Researcher: The binder covers a mostly helical surface of the target, a DUF86 domain-containing protein from Pseudonocardiales, along with a few neighbouring loop residues.

The target sequence is MTRSDDHRLADIRDAAAKLATRIGTDYEAWAADEDLRLITERLVEIIGEAARAMTCEGRSRYPGVDWTGLIGLRNVLVHAYHRIQPDLLWQVASAEVPTIISALDRRTGGGYQ

The starting design, a 63-residue minibinder, is NDEEELIVDKLIVYIMLRRMLIRKMKKKGGDEDEEREIKRLIKLIKEIGEEYIELVIEFIESQ

The two are predicted to dock like this:
Amino acid sequence: MTRSDDHRLADIRDAAAKLATRIGTDYEAWAADEDLRLITERLVEIIGEAARAMTCEGRSRYPGVDWTGLIGLRNVLVHAYHRIQPDLLWQVASAEVPTIISALDRRTGGGYQ
Amino acid sequence: NDEEELIVDKLIVYIMLRRMLIRKMKKKGGDEDEEREIKRLIKLIKEIGEEYIELVIEFIESQ
């Protein structure tokens, strides 16, 4: 684990926490709020970019995080701007982000869940 | 190249969405809200899968 990996993990935790507190549970309310959708997109991009910048060693310590998925997601978001992007952002923010938070609490080598 | 990377990245996202769906389906019993969320995710997976197939076909035809 490098000091840079620690900073990137902190960025992921911070962005994930912001998403968890901001997006609520009502898809229709979220989808209707353009500012909230833009905030969601930015926070997901921060997560993906931090994931991309992690070392292989750093990623391997948190195998419950779908690192490949987060990196691929960031790349798709950069290249896609059609109608399905809000649905994708919603699924990531509402369903995957809580999994990321839980997985970051389960460092390998300890084995504890 | 950029086209190959996008094809791979879309497949990666599709796999991630499938994992999310599997987690949702492992939960027993569902109220109307949970069922609505599952249907929404299925629709998204279908759309991304269709886009992926179209992208692959275009790539093959451009070779």
């Amino acid at each position: 684990m490098t000091r840079s990996d620690d900073h990137r993990l902190a960025d992921i935790r911070d962005a994930a926490a912001k998403l968890a507190t901001r997006i609520g549970t009502d898809y229709e309310a979220w989808a209707a709020d353009e500012d909230l959708r833009l905030i969601t997109e930015r926070l997901v991009e921060i997560i993906g970019e931090a994931a991309r910048a992690m070392t292989c060693e750093g990623r391997s310590r948190y195998p419950g995080v779908d690192w490949t998925g987060l990196i691929g997601l960031r790349n798709v978001l950069v290249h896609a701007y059609h109608r399905i992007q809000p649905d994708l952002l919603w699924q990531v923010a509402s369903a995957e982000v809580p999994t990321i938070i839980s997985a970051l609490d389960r460092r390998t080598g300890g084995g504890y869940q | 190249n950029d086209e190959e990377e996008l094809i791979v990245d879309k497949l990666i996202v599709y796999i991630m969405l499938r994992r999310m769906l599997i987690r949702k389906m492992k939960k027993k019993g569902g109220d109307e809200d949970e069922e609505r969320e599952i249907k929404r995710l299925i629709k998204l997976i279908k759309e991304i899968g269709e886009e992926y197939i179209e992208l692959v076909i275009e790539f093959i035809e451009s070779q």

How should I read the results?

Modeller: Each effect reflects how a computer model rates the interface, so structures and outcomes alike are computed, not measured. The binder meets the target with two helices. Each round compares one substitution with the baseline, the best design so far.

Researcher: What does E51I do, in the binder's second helix?

Modeller: Predicted affinity decreases. Glu51 rests against the target's Ile84, whereas isoleucine finds no lasting contact. Pairing two hydrophobic residues sounds attractive, but the shorter, branched side chain may lack the reach.

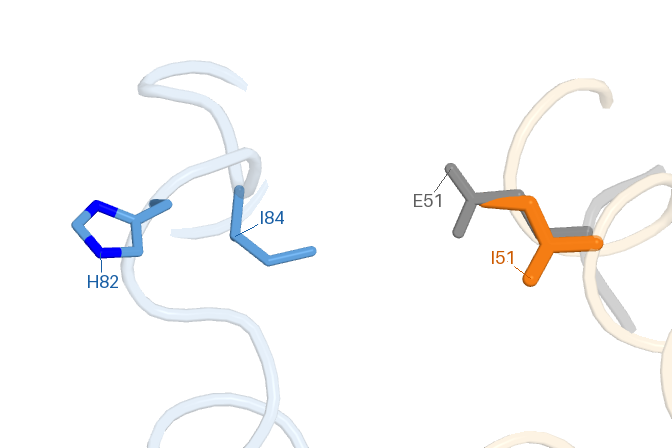
E51I is shown with the target's His82 and Ile84; in close-ups the old side chain is gray, the new one orange and the target's residues blue. The close-ups each come from a single predicted structure, whose polar contacts are dashed; the text follows the consensus of the predictions, so the two can differ.

Researcher: And R19K, in the first helix?

Modeller: The prediction is essentially unchanged, so Arg19 stays. Both arginine and lysine form a salt bridge with the target's Asp66, suggesting that either long, positive side chain serves.

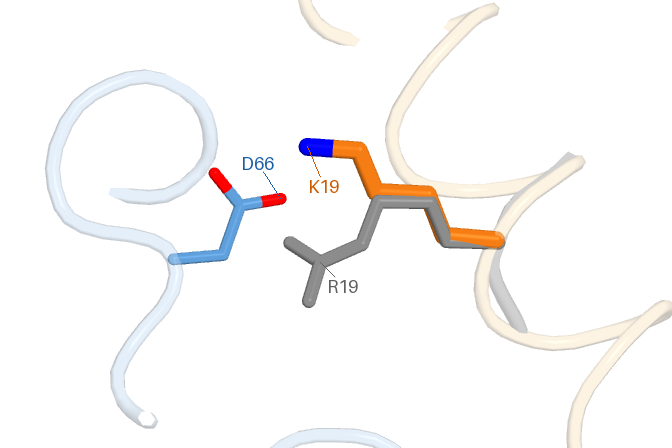
R19K is shown with the target's Asp66.

Researcher: What about L41V, in the second helix?

Modeller: It is strongly disfavored by the calculation. Leu41 lies against the target's Gln91, and with valine the model cannot place the binder reliably. The shorter side chain may lose that contact and offer nothing in return.

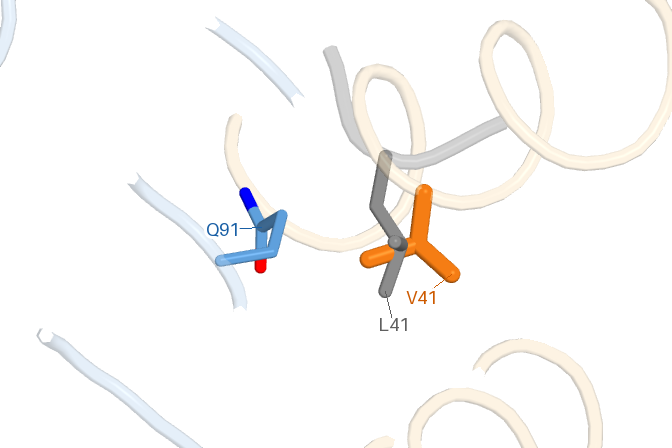
L41V is shown with the target's Gln91.

Researcher: How does K24E fare, in the first helix?

Modeller: The design is predicted to bind far worse. Lys24 only grazes the target's Gln91 and Ala95, yet glutamate leaves the binding arrangement uncertain. Such light contacts explain little, though a negative charge might be unwelcome near the target's Glu96.

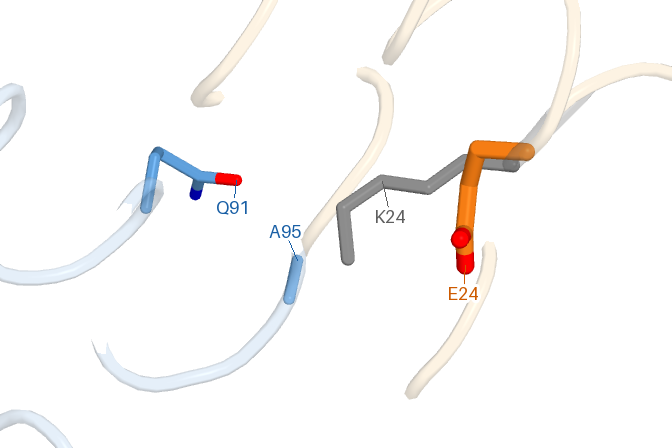
K24E is shown with the target's Gln91 and Ala95.

Researcher: What happens with R19Y?

Modeller: Predicted affinity decreases sharply, and no dependable model of the complex emerges. A neutral aromatic ring cannot reproduce Arg19's salt bridge to the target's Asp66. Since lysine is tolerated, the lost charge is a likely cause, perhaps together with the ring's shape.

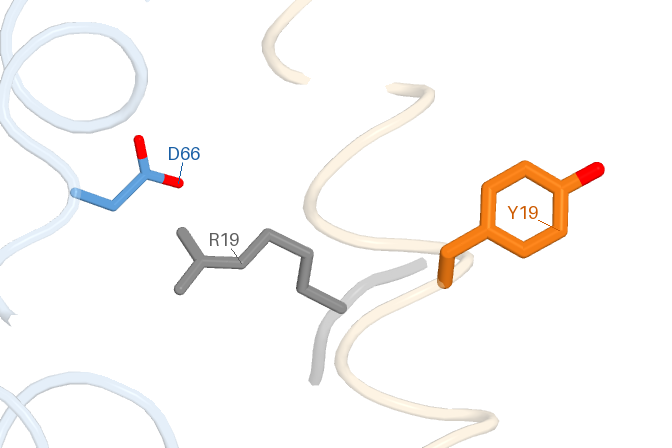
R19Y, laid onto the baseline's pose, is shown with the target's Asp66.

Researcher: What about D33H, in the second helix?

Modeller: It is computed to be favorable and enters the baseline. Asp33 has no consistent partner, while histidine settles against Thr25 in a target loop. The ring probably extends the interface by offering more surface than a short carboxylate.

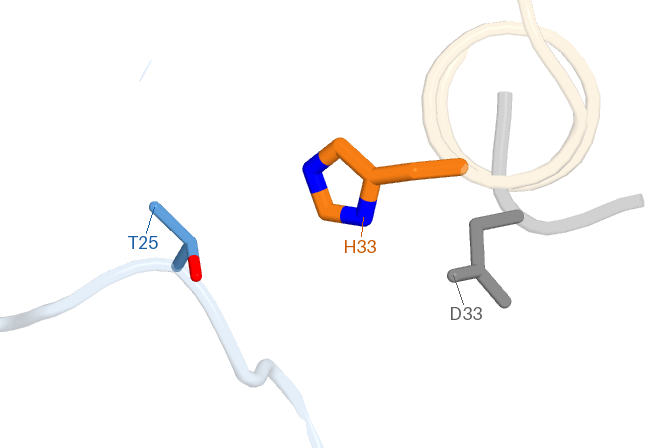
D33H is shown with the target's Thr25.

Researcher: And L41T?

Modeller: The calculation is about neutral, so Leu41 remains. Threonine trades leucine's packing against the target's Gln91 for a hydrogen bond to it. Elsewhere, the binder's Met16 reaches Glu96, His33 hydrogen-bonds to the Thr25 backbone, and Lys43 forms a salt bridge with Asp87. Threonine resembles valine in shape, so its hydroxyl may compensate for the short reach, although valine's round uses an earlier baseline.

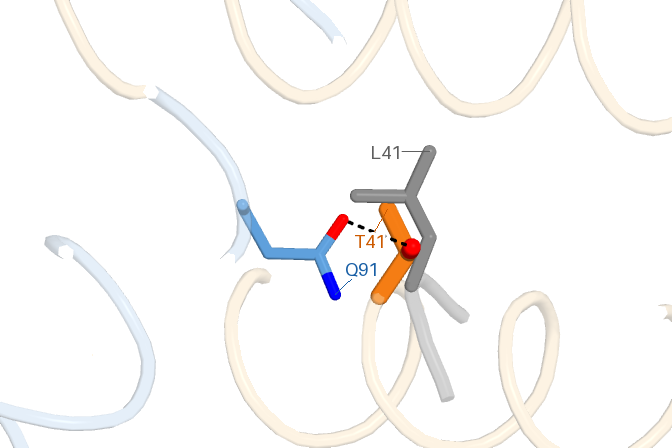
L41T is shown with the target's Gln91.

Researcher: What does M16L do, in the first helix?

Modeller: The design is predicted to bind worse. Met16 fits against the target's Gly69 and Leu73, but leucine meets the acidic Asp66 and Glu96 instead, and the binder's Glu37 stops leaning on Trp90. Methionine's flexible, unbranched chain seems to follow this surface better.

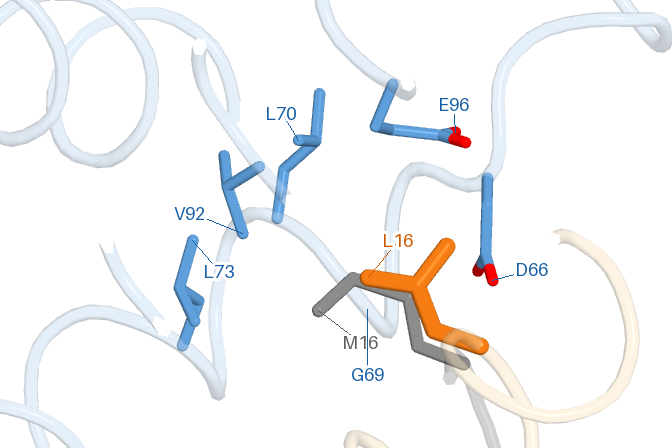
M16L is shown with the target's Asp66, Gly69, Leu70, Leu73, Val92 and Glu96.

Researcher: And M20I, one turn along?

Modeller: Predicted affinity increases, and Ile20 is carried forward. Met20 presses against the target's Gln91 and Glu96, while isoleucine only brushes those and Ala95. The binder's Glu37 loses its packing with Trp90, but Lys10 gains contact with Val76, Met16 with Glu96 and Glu51 with Ile84. A more compact side chain may let the rest of the binder seat better.

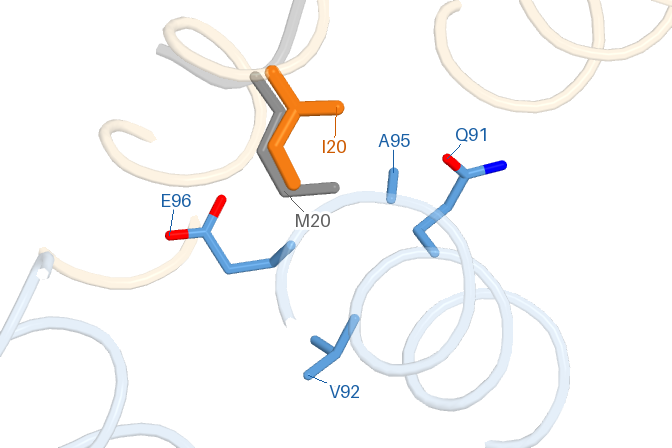
M20I is shown with the target's Gln91, Val92, Ala95 and Glu96.

Researcher: How about K10Y, earlier in that helix?

Modeller: The calculation favors it, so Tyr10 joins the baseline. Like lysine, tyrosine lies against the target's Val76, but it adds a hydrogen bond to the backbone of Ala80. A nonpolar ring with a polar tip plausibly suits this junction of helix and loop. The binder's Arg23 also gains a hydrogen bond to Thr99, while Met16 leaves Glu96.

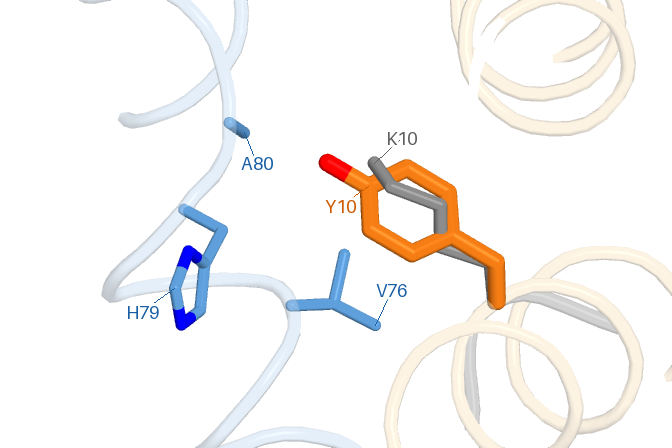
K10Y is shown with the target's Val76, His79 and Ala80.

Researcher: What does M16L do on this baseline?

Modeller: It is computed to be strongly unfavorable. Met16 here touches the target's Asp66 and Gly69, whereas leucine meets Glu96 and the binder shifts position. The binder's Leu6 parts from Asn75 and Ile48 from Ile84, and Arg23 loses its hydrogen bond to Thr99. Leucine misses Gly69 on both baselines, which suggests that methionine's reach matters.

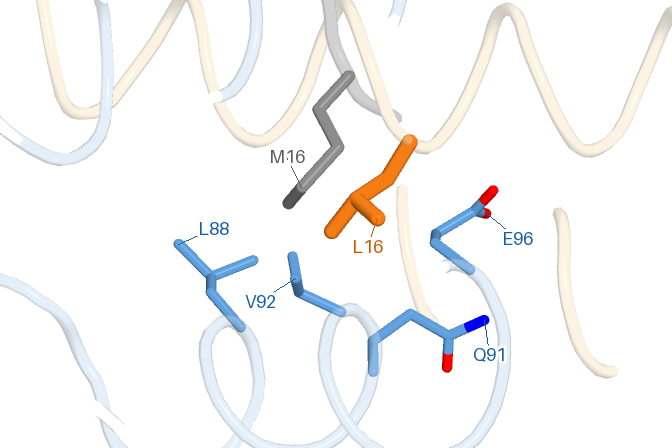
M16L is shown with the target's Leu88, Gln91, Val92 and Glu96, with the old binder laid onto the new pose.

Researcher: What comes of I20R?

Modeller: Predicted affinity decreases. In place of isoleucine's glancing contacts, arginine lies against the target's Ala95, forms a salt bridge with Glu96 and hydrogen-bonds to Thr99. The binder's Met16 also gains Leu73, and Leu17 gains Gln91. However, Leu6 loses Asn75, Val13 loses Leu88 and Met16 loses Asp66. The local gains apparently come at the expense of fit along the helix.

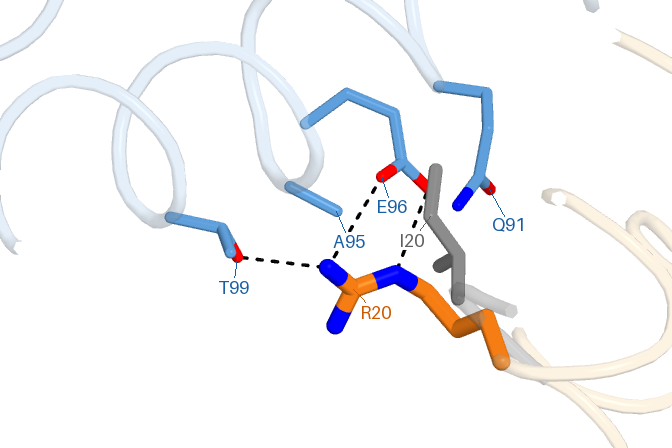
I20R is shown with the target's Gln91, Ala95, Glu96 and Thr99.

Researcher: And K24M?

Modeller: Predicted affinity holds about level, and Lys24 is kept. Methionine skims the target's Gln91 and Ala95 just as lysine does. The binder's Arg23 gains a hydrogen bond to the Ala95 backbone, while Val13 loses Leu88. Positive charge therefore looks dispensable here, and glutamate's penalty more likely comes from adding a negative one.

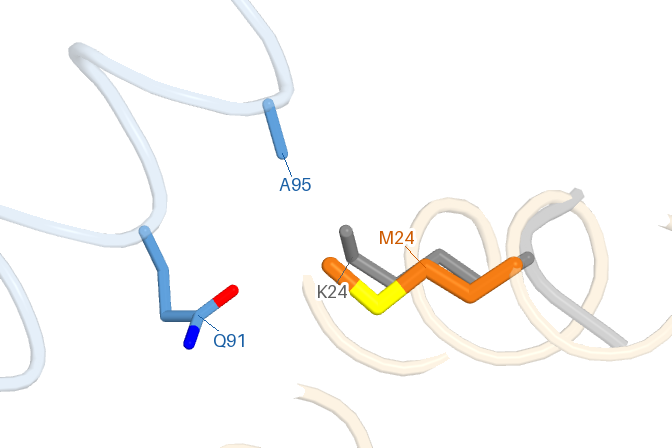
K24M is shown with the target's Gln91 and Ala95.

Researcher: What about L44F, in the second helix?

Modeller: It is heavily disfavored by the calculation. Leu44 nestles among the target's Asp87, Leu88 and Gln91, and with phenylalanine the binder has no convincing placement. The larger, rigid ring probably crowds a space that leucine already fills.

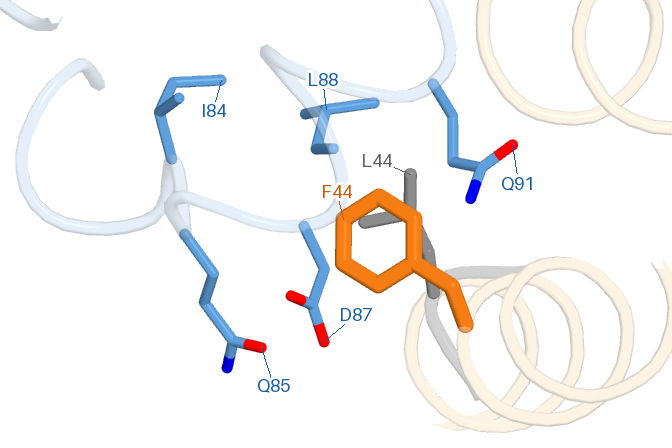
L44F is shown with the target's Ile84, Gln85, Asp87, Leu88 and Gln91.

Researcher: How does I20K fare?

Modeller: This design is predicted to bind worse. Like isoleucine, lysine makes only faint contact with the target's Gln91, Ala95 and Glu96. The binder's Tyr10 gains His79 and Lys43 pairs with Asp87, but the contacts lost with arginine, to Asn75, Leu88 and Asp66, disappear again. Taken with methionine and arginine, this suggests that long side chains at position 20 disturb the fit.

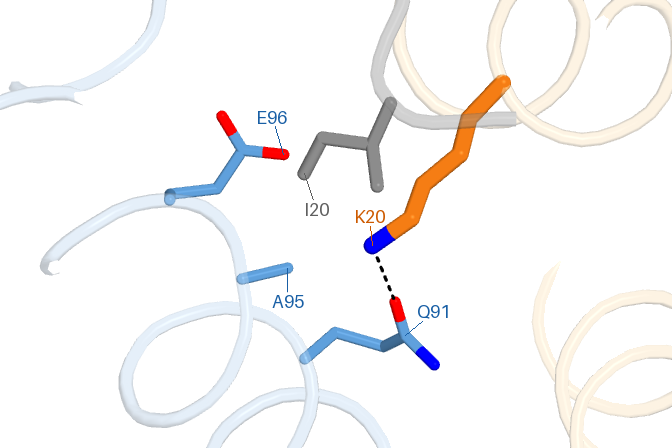
I20K is shown with the target's Gln91, Ala95 and Glu96.

Researcher: What is the effect of L17F, in the first helix?

Modeller: Predicted affinity decreases steeply. Both side chains contact the target's Leu88, and the binder's Ile20 gains Glu96 while Ile48 loses Ile84. These modest changes do not explain so large an effect, though the ring's bulk may strain the fit.

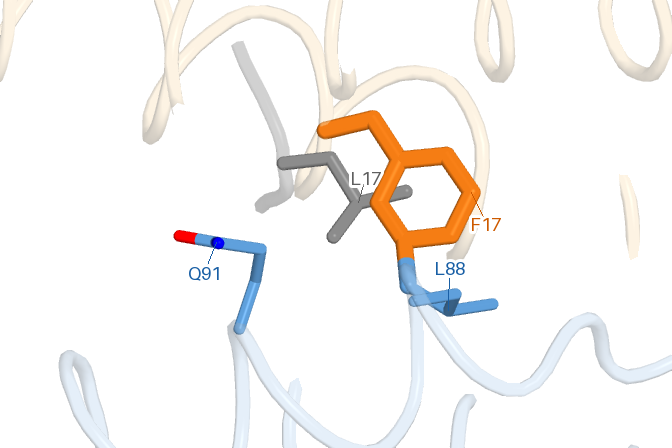
L17F is shown with the target's Leu88 and Gln91.

Researcher: And E37M, in the second helix?

Modeller: It is computed to be markedly unfavorable. Glu37 lies against the target's Trp90 and hydrogen-bonds to it, while methionine turns to Tyr27. The first helix rearranges its contacts too: Leu6 exchanges Asn75 and His79 for Ala80, Tyr10 gains Arg83, Met16 gains Val92, and Arg23 loses its hydrogen bond to Thr99. Glutamate's bond to the tryptophan may help hold the binder in register.

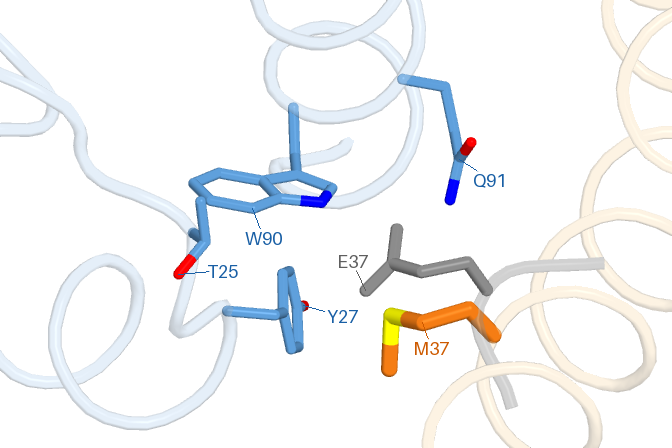
E37M is shown with the target's Thr25, Tyr27, Trp90 and Gln91.

Researcher: What does I12G do, in the first helix?

Modeller: The design is predicted to bind better, and Gly12 is retained. Ile12 sits against the target's Thr68, whereas glycine scarcely meets Thr68 and Gly69. Meanwhile, the binder's Glu5 and Asp9 form salt bridges with Arg52, and Val13 reaches Gly72. Glycine usually destabilizes a helix, but removing the side chain here may allow a closer approach.

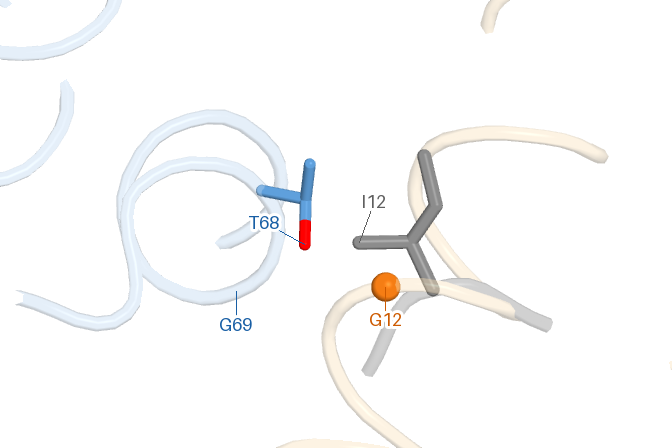
I12G is shown with the target's Thr68 and Gly69.

Researcher: Which design is best overall?

Modeller: The one combining D33H, M20I, K10Y and I12G. It is predicted to bind far better than the starting design, with a confidently modelled interface.

Its sequence is NDEEELIVDYLGVYIMLRRILIRKMKKKGGDEHEEREIKRLIKLIKEIGEEYIELVIEFIESQ

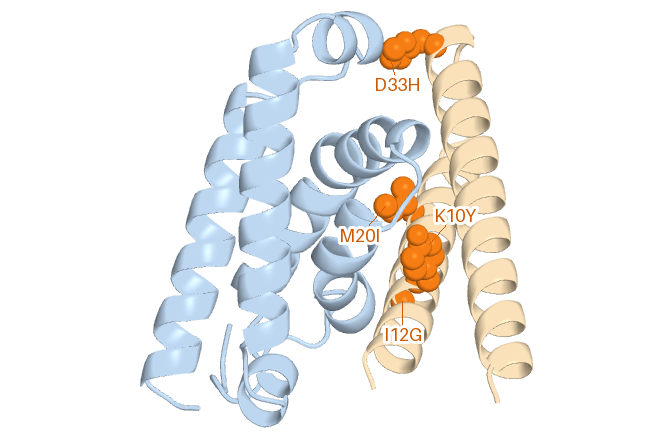
The final complex is shown with the target in pale blue, the binder in pale orange and the side chains that differ from the start as orange spheres.

Researcher: So what does this target want from a binder?

Modeller: The predictions favor a closely fitted aliphatic centre. The binder's Val13 and Met16 cover the target's helix around Gly69, Gly72 and Leu73, while Leu17 and Leu44 meet Leu88 and Gln91. Position 41 can engage Gln91 through leucine's packing or threonine's hydrogen bond. Compact residues are preferred nearby, with glycine at 12 and isoleucine at 20.

Around that centre, they favor a positive side chain at 19 for the target's Asp66, glutamate at 37 for Trp90 and glutamate at 51 near Ile84. Tyr10 and His33 offer rings that hydrogen-bond to the target's loop backbone. The model also pairs the binder's Glu5 and Asp9 with Arg52, Arg23 with Glu96 and Glu47 with Arg83, though no round substitutes those positions.

The calculations argue against aromatic rings at 17, 19 and 44, leucine at 16, long positive side chains at 20, glutamate at 24, methionine at 37, valine at 41 and isoleucine at 51. Overall, they favor side chains that let both helices sit well, even at the cost of a local contact.